# Fitting a minibinder to an acyl-CoA thioester hydrolase

A proline ring sits on a helix of the target, a bacterial acyl-CoA thioester hydrolase, and side chains from the helix of a 64-residue minibinder gather around it. Nearby, the binder's first strand pairs with a target strand through backbone hydrogen bonds. All structures and binding effects described here are computed, not measured.

Target sequence: MGEYRAKVRPEWIDYNGHLSEPYYVLVFGDATTALMDRTGIDPEYRQRNDASLYTVEAHVRYLHEVGPDAELVVSTAVLDVGIKKLRLCHEMRAGGELVATEELLCLHVTAGRTSAFPGEIARRLGRHLAPLPDYAGRAIA

Starting binder: MNYAEVLMLILLKFKENGIDTIDEVRFKFEPVDDDDDDDDDDFYFVLIIRFKGKVLRIKFSIIR

Folding the sequences together gives this model.
């Protein structure tokens, strides 16, 4: 299951009493790390291969306000696994309601160059493949 | 520092300066030049923020 859970912290609440926009992004970043750990792009792999995922595009949509004490559940889907590219979508829910989304386009990098995913990592990423959501790929109008 | 930490810090700074009630954020690294001879390896960072029905677009050249 490609889920990451986080509890809203009091220090993430802005003066309006809602989860501040930067902290949605913090939680999404943790969800990305959780996917990396689950698919073999973990700290040992990164250190051994001088490897990382470089995010070259991100698109965040803020759909609903989130109150204090909420539990956030982030579902992560792989939208596309290329030879060296990875397209992800995170969906954040609070109380079962979709409150934010994040789309990412990442490049696999080793030793400072883009490089192909190892076959096992590509296979594990593929286990999370899902259909493209209808909101994906849109420009900000 | 990863993309999320960078973006979070940028958004914190914007909110500190009165840019709040954000609906959408997008960033992208783009090649600087649309010249097809490909001798330009510069990129630029594009940040787009929608807030209060308005869109703010910021482009930075990344020089190496």
């Amino acid at each position: 299951m490609g889920e990451y859970r986080a509890k809203v912290r009091p220090e993430w609440i802005d003066y309006n009493g809602h989860l501040s926009e930067p902290y949605y992004v913090l939680v999404f970043g943790d969800a990305t790390t959780a996917l990396m750990d689950r698919t073999g792009i973990d700290p040992e792999y990164r250190q051994r291969n001088d490897a990382s995922l470089y995010t070259v595009e991100a698109h965040v949509r803020y759909l609903h306000e989130v109150g204090p004490d909420a539990e956030l559940v982030v579902s992560t889907a792989v939208l596309d696994v290329g030879i060296k590219k990875l397209r992800l979508c995170h969906e954040m829910r609070a109380g079962g309601e979709l409150v934010a989304t994040e789309e990412l386009l990442c490049l696999h990098v080793t030793a400072g160059r883009t490089s192909a995913f190892p076959g096992e990592i590509a296979r594990r990423l593929g286990r999370h493949l899902a259909p493209l959501p209808d909101y994906a790929g849109r420009a900000i109008a | 520092m990863n993309y999320a930490e960078v973006l979070m810090l940028i958004l914190l700074k914007f909110k500190e300066n009165g840019i709040d009630t954000i609906d959408e954020v997008r960033f992208k690294f783009e090649p600087v030049d649309d010249d097809d001879d490909d001798d330009d390896d510069d990129f630029y960072f594009v940040l787009i923020i929608r807030f209060k029905g308005k869109v703010l677009r910021i482009k930075f050249s990344i020089i190496r």

Each candidate mutates the binder and is compared with the parent sequence, the best design so far.

## The helix and the binder's loops

Problem: Binder loop residue I22 lies against target E21 and Y62, and its backbone hydrogen-bonds to that glutamate. What does I22R do?

Solution: It is predicted to impair binding greatly. Arginine forms a salt bridge with target E21, which apparently cannot repay the lost backbone bond and Y62 contact.

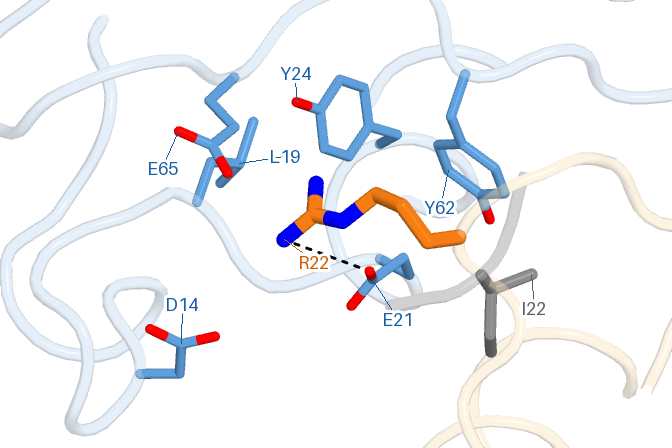
I22R, with the old side chain gray, the new one orange, and target residues including E21 and Y62 blue. Throughout, dashed lines are the polar contacts of just the one model drawn; the description keeps to bonds found in a majority of the models.

Problem: In the binder's helix, Y3 hydrogen-bonds to target T32 and E102, and L7 touches target V25. The binder's own V25 pairs with target V60. How does Y3S/L7F/V25T fare?

Solution: Predicted binding is severely impaired. Serine trades the tyrosine's bonds for one to the target T55 backbone, phenylalanine adds contacts with target A58 and V60, and threonine bonds to target Y62. Losing the tyrosine may outweigh these gains, but this candidate cannot separate the mutations.

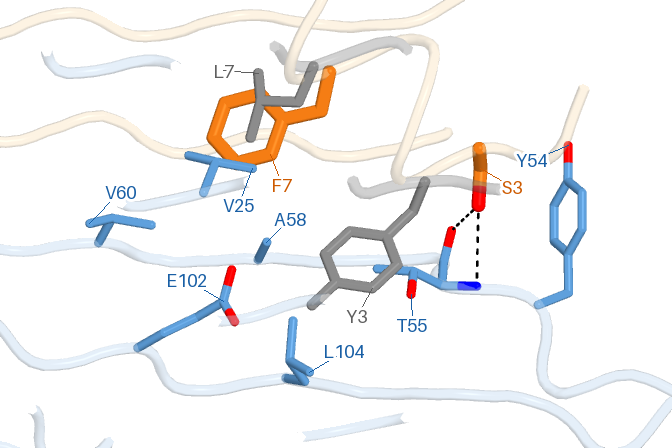
Y3S and L7F, with target V25, T55, V60 and E102.

Problem: Binder I63, in the terminal loop, has no lasting contact with the target. Does I63K matter?

Solution: It is predicted to improve binding and joins the parent sequence. Lysine also stays clear of the target. Binder F27 gains contact with target E57, but the contacts offer no clear explanation.

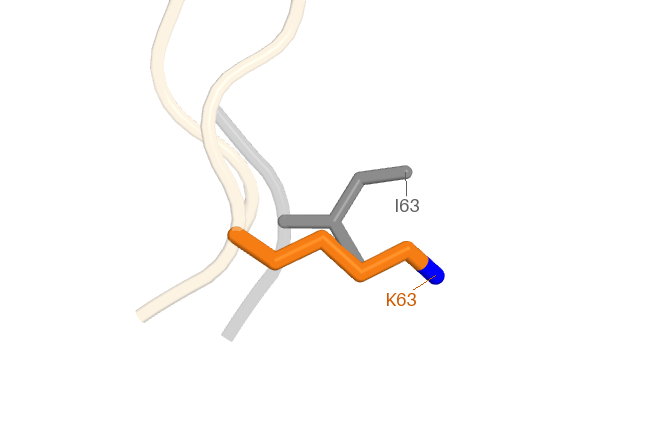
I63K, with no target residue near enough to draw.

Problem: Besides making its hydrogen bonds, binder Y3 nestles among target G29, T32, T55, E102 and L104. What follows from Y3S alone?

Solution: This mutation is predicted to impair binding sharply. Serine reaches only target T55, bonding to its backbone. The pocket probably needs both the bulk of the ring and the hydroxyl at its tip.

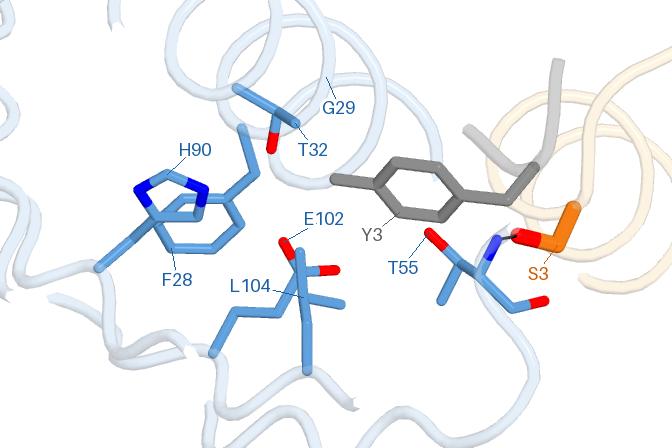
Y3S, with target G29, T32, T55, E102 and L104.

## The paired strands

Problem: Binder F27 shares backbone bonding with target A58 and rests against target T55, E57 and A58. What happens with F27M?

Solution: Predicted binding is essentially unchanged, and the parent sequence stays. Methionine keeps the backbone pairing without the packing, suggesting that the ring contributes little.

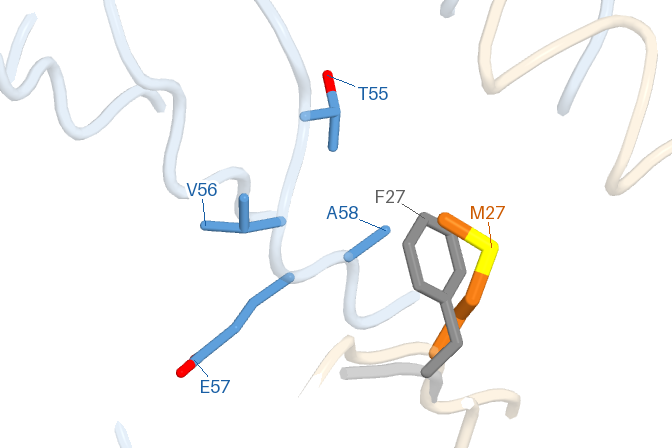
F27M, with target T55, V56, E57 and A58.

Problem: Binder V25 pairs backbone to backbone with target V60. What is the effect of V25S?

Solution: A large impairment of binding is predicted. The complex cannot be modelled reliably, so its contacts are unknown. Branched, nonpolar valine favors strands and may support this one better than serine does.

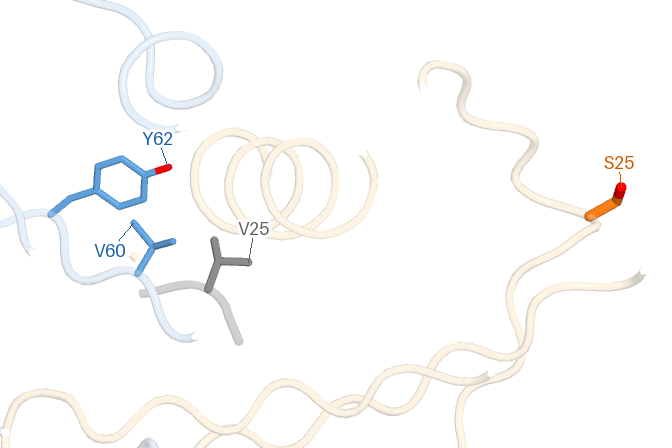
V25S laid onto the earlier design's pose, with target V60 and Y62.

## The target's proline and terminal loop

Problem: Binder helix residue L12 covers target P22 and Y23. How does L12Q compare?

Solution: It is predicted to impair binding. Glutamine only grazes target P22, and binder Y3 loses its hold on target G29 and T32. A polar amide is probably a poorer partner for these rings.

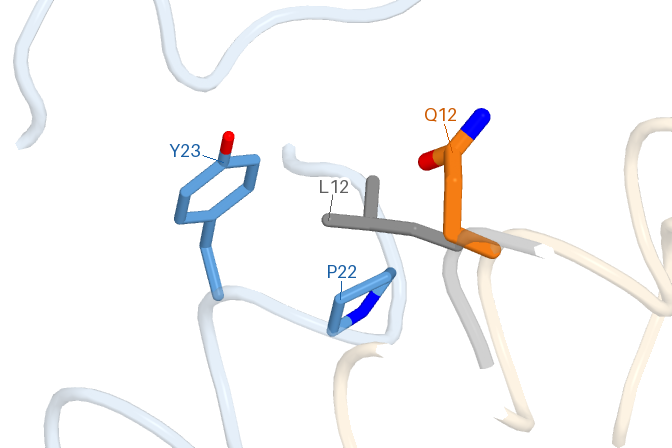
L12Q, with target P22 and Y23.

Problem: Binder V55, on the third strand, just brushes target I140 and A141. What does V55T change?

Solution: Predicted binding holds level, and the mutation is not kept. Threonine, similar in shape, makes no persistent target contact, so the original touch seems dispensable.

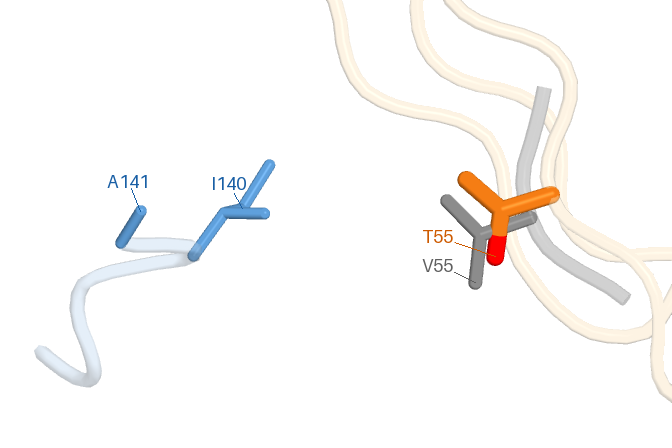
V55T, with target I140 and A141.

Problem: Binder I22 meets target E21 and Y62. In the first strand, E24 bonds to target H59 and touches target R61 and I140, while binder R26 leans on target H59 and I140. What comes of I22V/E24K/R26E?

Solution: The combination is predicted to impair binding heavily. Valine preserves the loop's contacts and glutamate bonds to the target I140 backbone, but target H59 loses both partners. Lysine may also be unwelcome near target R61, though no mutation is isolated.

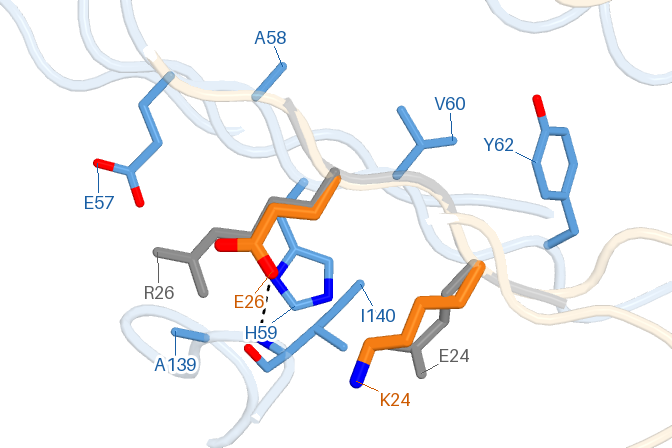
R26E and E24K, with target E57, H59 and I140.

Problem: Binder D23 and V25 pair with target Y62 and V60, flanking binder E24 and its bond to target H59. How does D23E/E24R/V25M perform?

Solution: Modelled binding is greatly impaired. The backbone pairing survives, but the bond to target H59 goes and the new arginine approaches target R138. Charge repulsion is one plausible contributor.

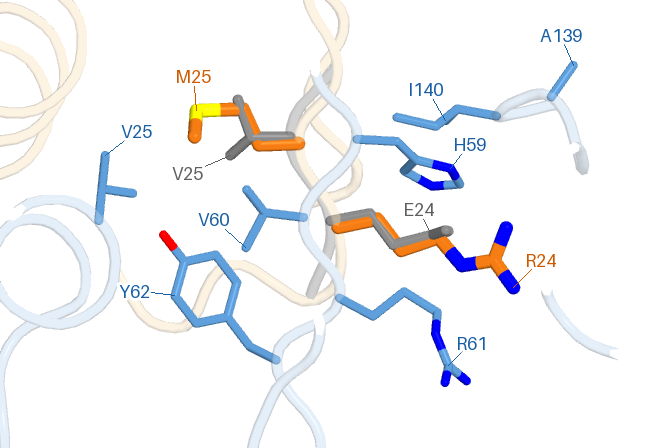
E24R and V25M, with target H59, V60, R61 and I140.

Problem: Binder V55 skims target I140 and A141. What about the larger side chain of V55Y?

Solution: Tyrosine is predicted to impair binding. It finds no stable target partner, and binder F27 loses contact with target E57. The cause is unclear from these contacts.

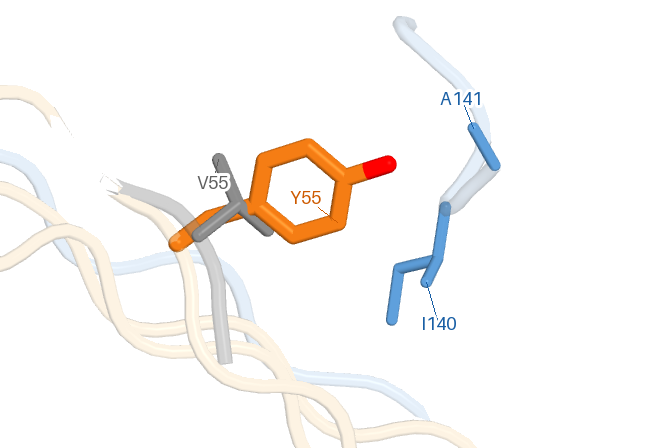
V55Y, with target I140 and A141.

## The helix face

Problem: Binder helix residue A4 touches target V25, binder E24 meets target H59, R61 and I140, and binder F27 lies along the target strand. What does A4Y/E24L/F27Y do?

Solution: Together they are predicted to impair binding strongly. Binder Y4 reaches target G29 while binder Y3 loses target G29 and T32, which suggests crowding. Leucine retains only target I140 and binder Y27 only target A58, so the blame may be shared.

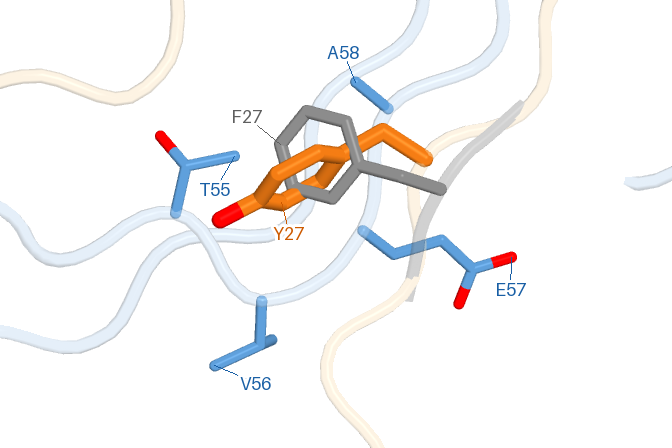
F27Y, with target T55, V56, E57 and A58.

Problem: Binder L12 spans target P22 and Y23. What if L12A shortens it?

Solution: Predicted binding is impaired. Alanine hardly reaches target P22, and binder Y3 again loses target G29 and T32. Taken with L12Q, this suggests a need for both size and nonpolar character.

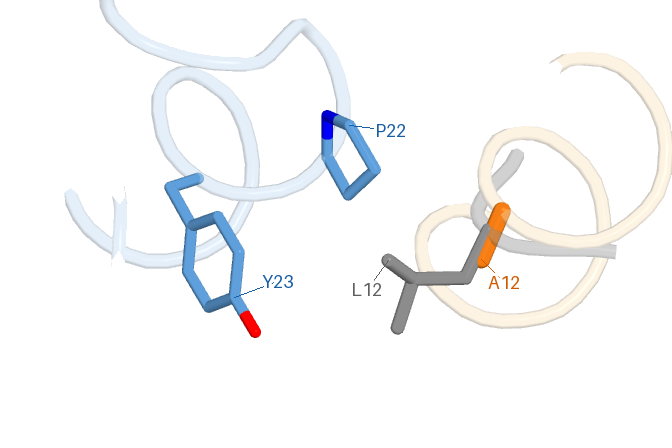
L12A, with target P22 and Y23.

Problem: Binder K15 forms salt bridges with target D14 and E21 and touches target P22. How does K15H fare?

Solution: Histidine is predicted to impair binding severely. It keeps the proline contact and hydrogen-bonds to target E21, but both salt bridges vanish, probably because it is shorter and mostly uncharged.

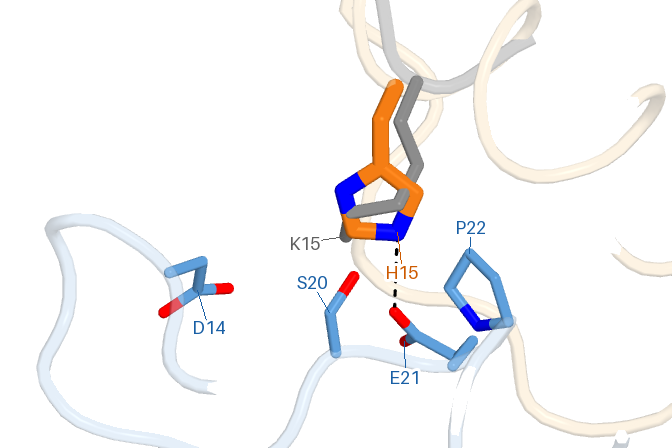
K15H, with target D14, S20, E21 and P22.

Problem: Binder M8 stretches across target P22, Y23 and L26. What results from M8I?

Solution: The swap is predicted to impair binding. Isoleucine exchanges target Y23 for target V25, and binder Y3 loses target G29 and T32. A branched side chain may seat the helix less well than flexible methionine.

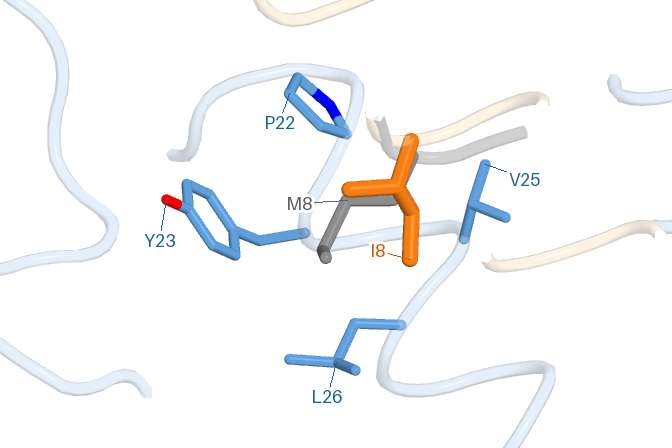
M8I, with target P22, Y23, V25 and L26.

## The binder's sheet

Problem: Binder R26 touches target H59 and I140, binder F27 meets target T55, E57 and A58, and binder F60, on the third strand, has no regular target partner. What does R26T/F27M/F60I bring?

Solution: This candidate is predicted to improve binding and becomes the parent sequence. Threonine bonds to the target I140 backbone, methionine keeps the strand pairing, and binder R57 gains a bond to the target A141 backbone. A firmer hold on this loop may explain the gain. F27M alone is neutral, but neither other mutation can be credited separately.

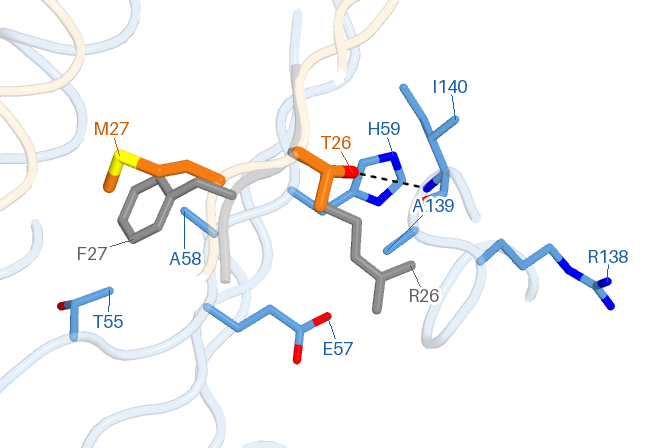
R26T and F27M, with target A58, H59 and I140.

Problem: Binder F29, in the first strand, both pairs with and rests against target V56. What is the effect of F29V?

Solution: It is predicted to impair binding and is not kept. Valine retains both interactions, though binder Y3 loses its packing against target T32. The smaller side chain may bury less surface, but the contacts do not settle this.

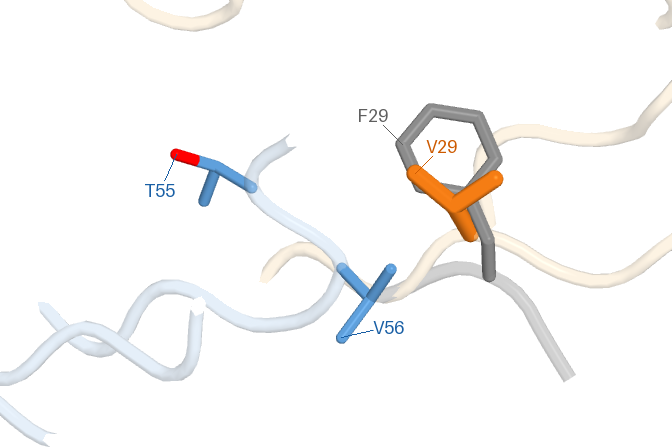
F29V, with target T55 and V56.

## The whole interface

The best design carries R26T/F27M/F60I/I63K and is predicted to improve binding greatly over the start.

Final binder: MNYAEVLMLILLKFKENGIDTIDEVTMKFEPVDDDDDDDDDDFYFVLIIRFKGKVLRIKISIKR

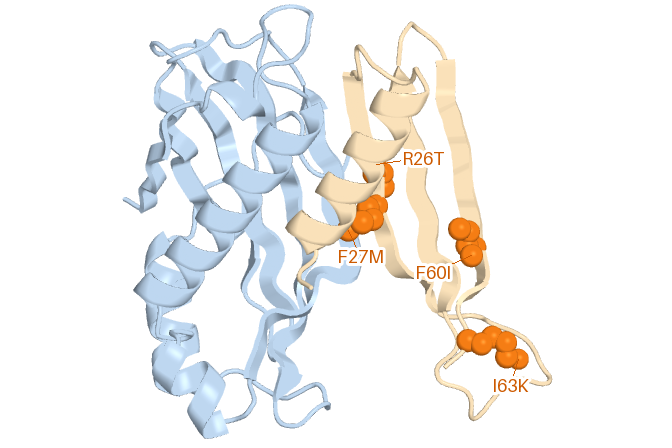
The final complex, with the target pale blue, the binder pale orange, and side chains that differ from the start as orange spheres.

On the binder's helix, the predictions favor tyrosine at position 3 to reach target T32 and E102, methionine at 8 and leucine at 12 to cover target P22 and Y23, and lysine at 15 to bridge target D14 and E21. They also favor nonpolar binder I22 beside target Y62, followed by a paired strand that keeps V25 and F29. Binder position 27 accepts phenylalanine or methionine, while support for E24 and T26 comes only from combined mutations.

The same predictions argue against shrinking binder Y3, L12 or F29, branching at 8, removing the charge at 15, placing polar side chains at 12, 22 or 25, or putting tyrosine at 55. More tentatively, they disfavor a positive charge at binder position 24, near the target's arginines.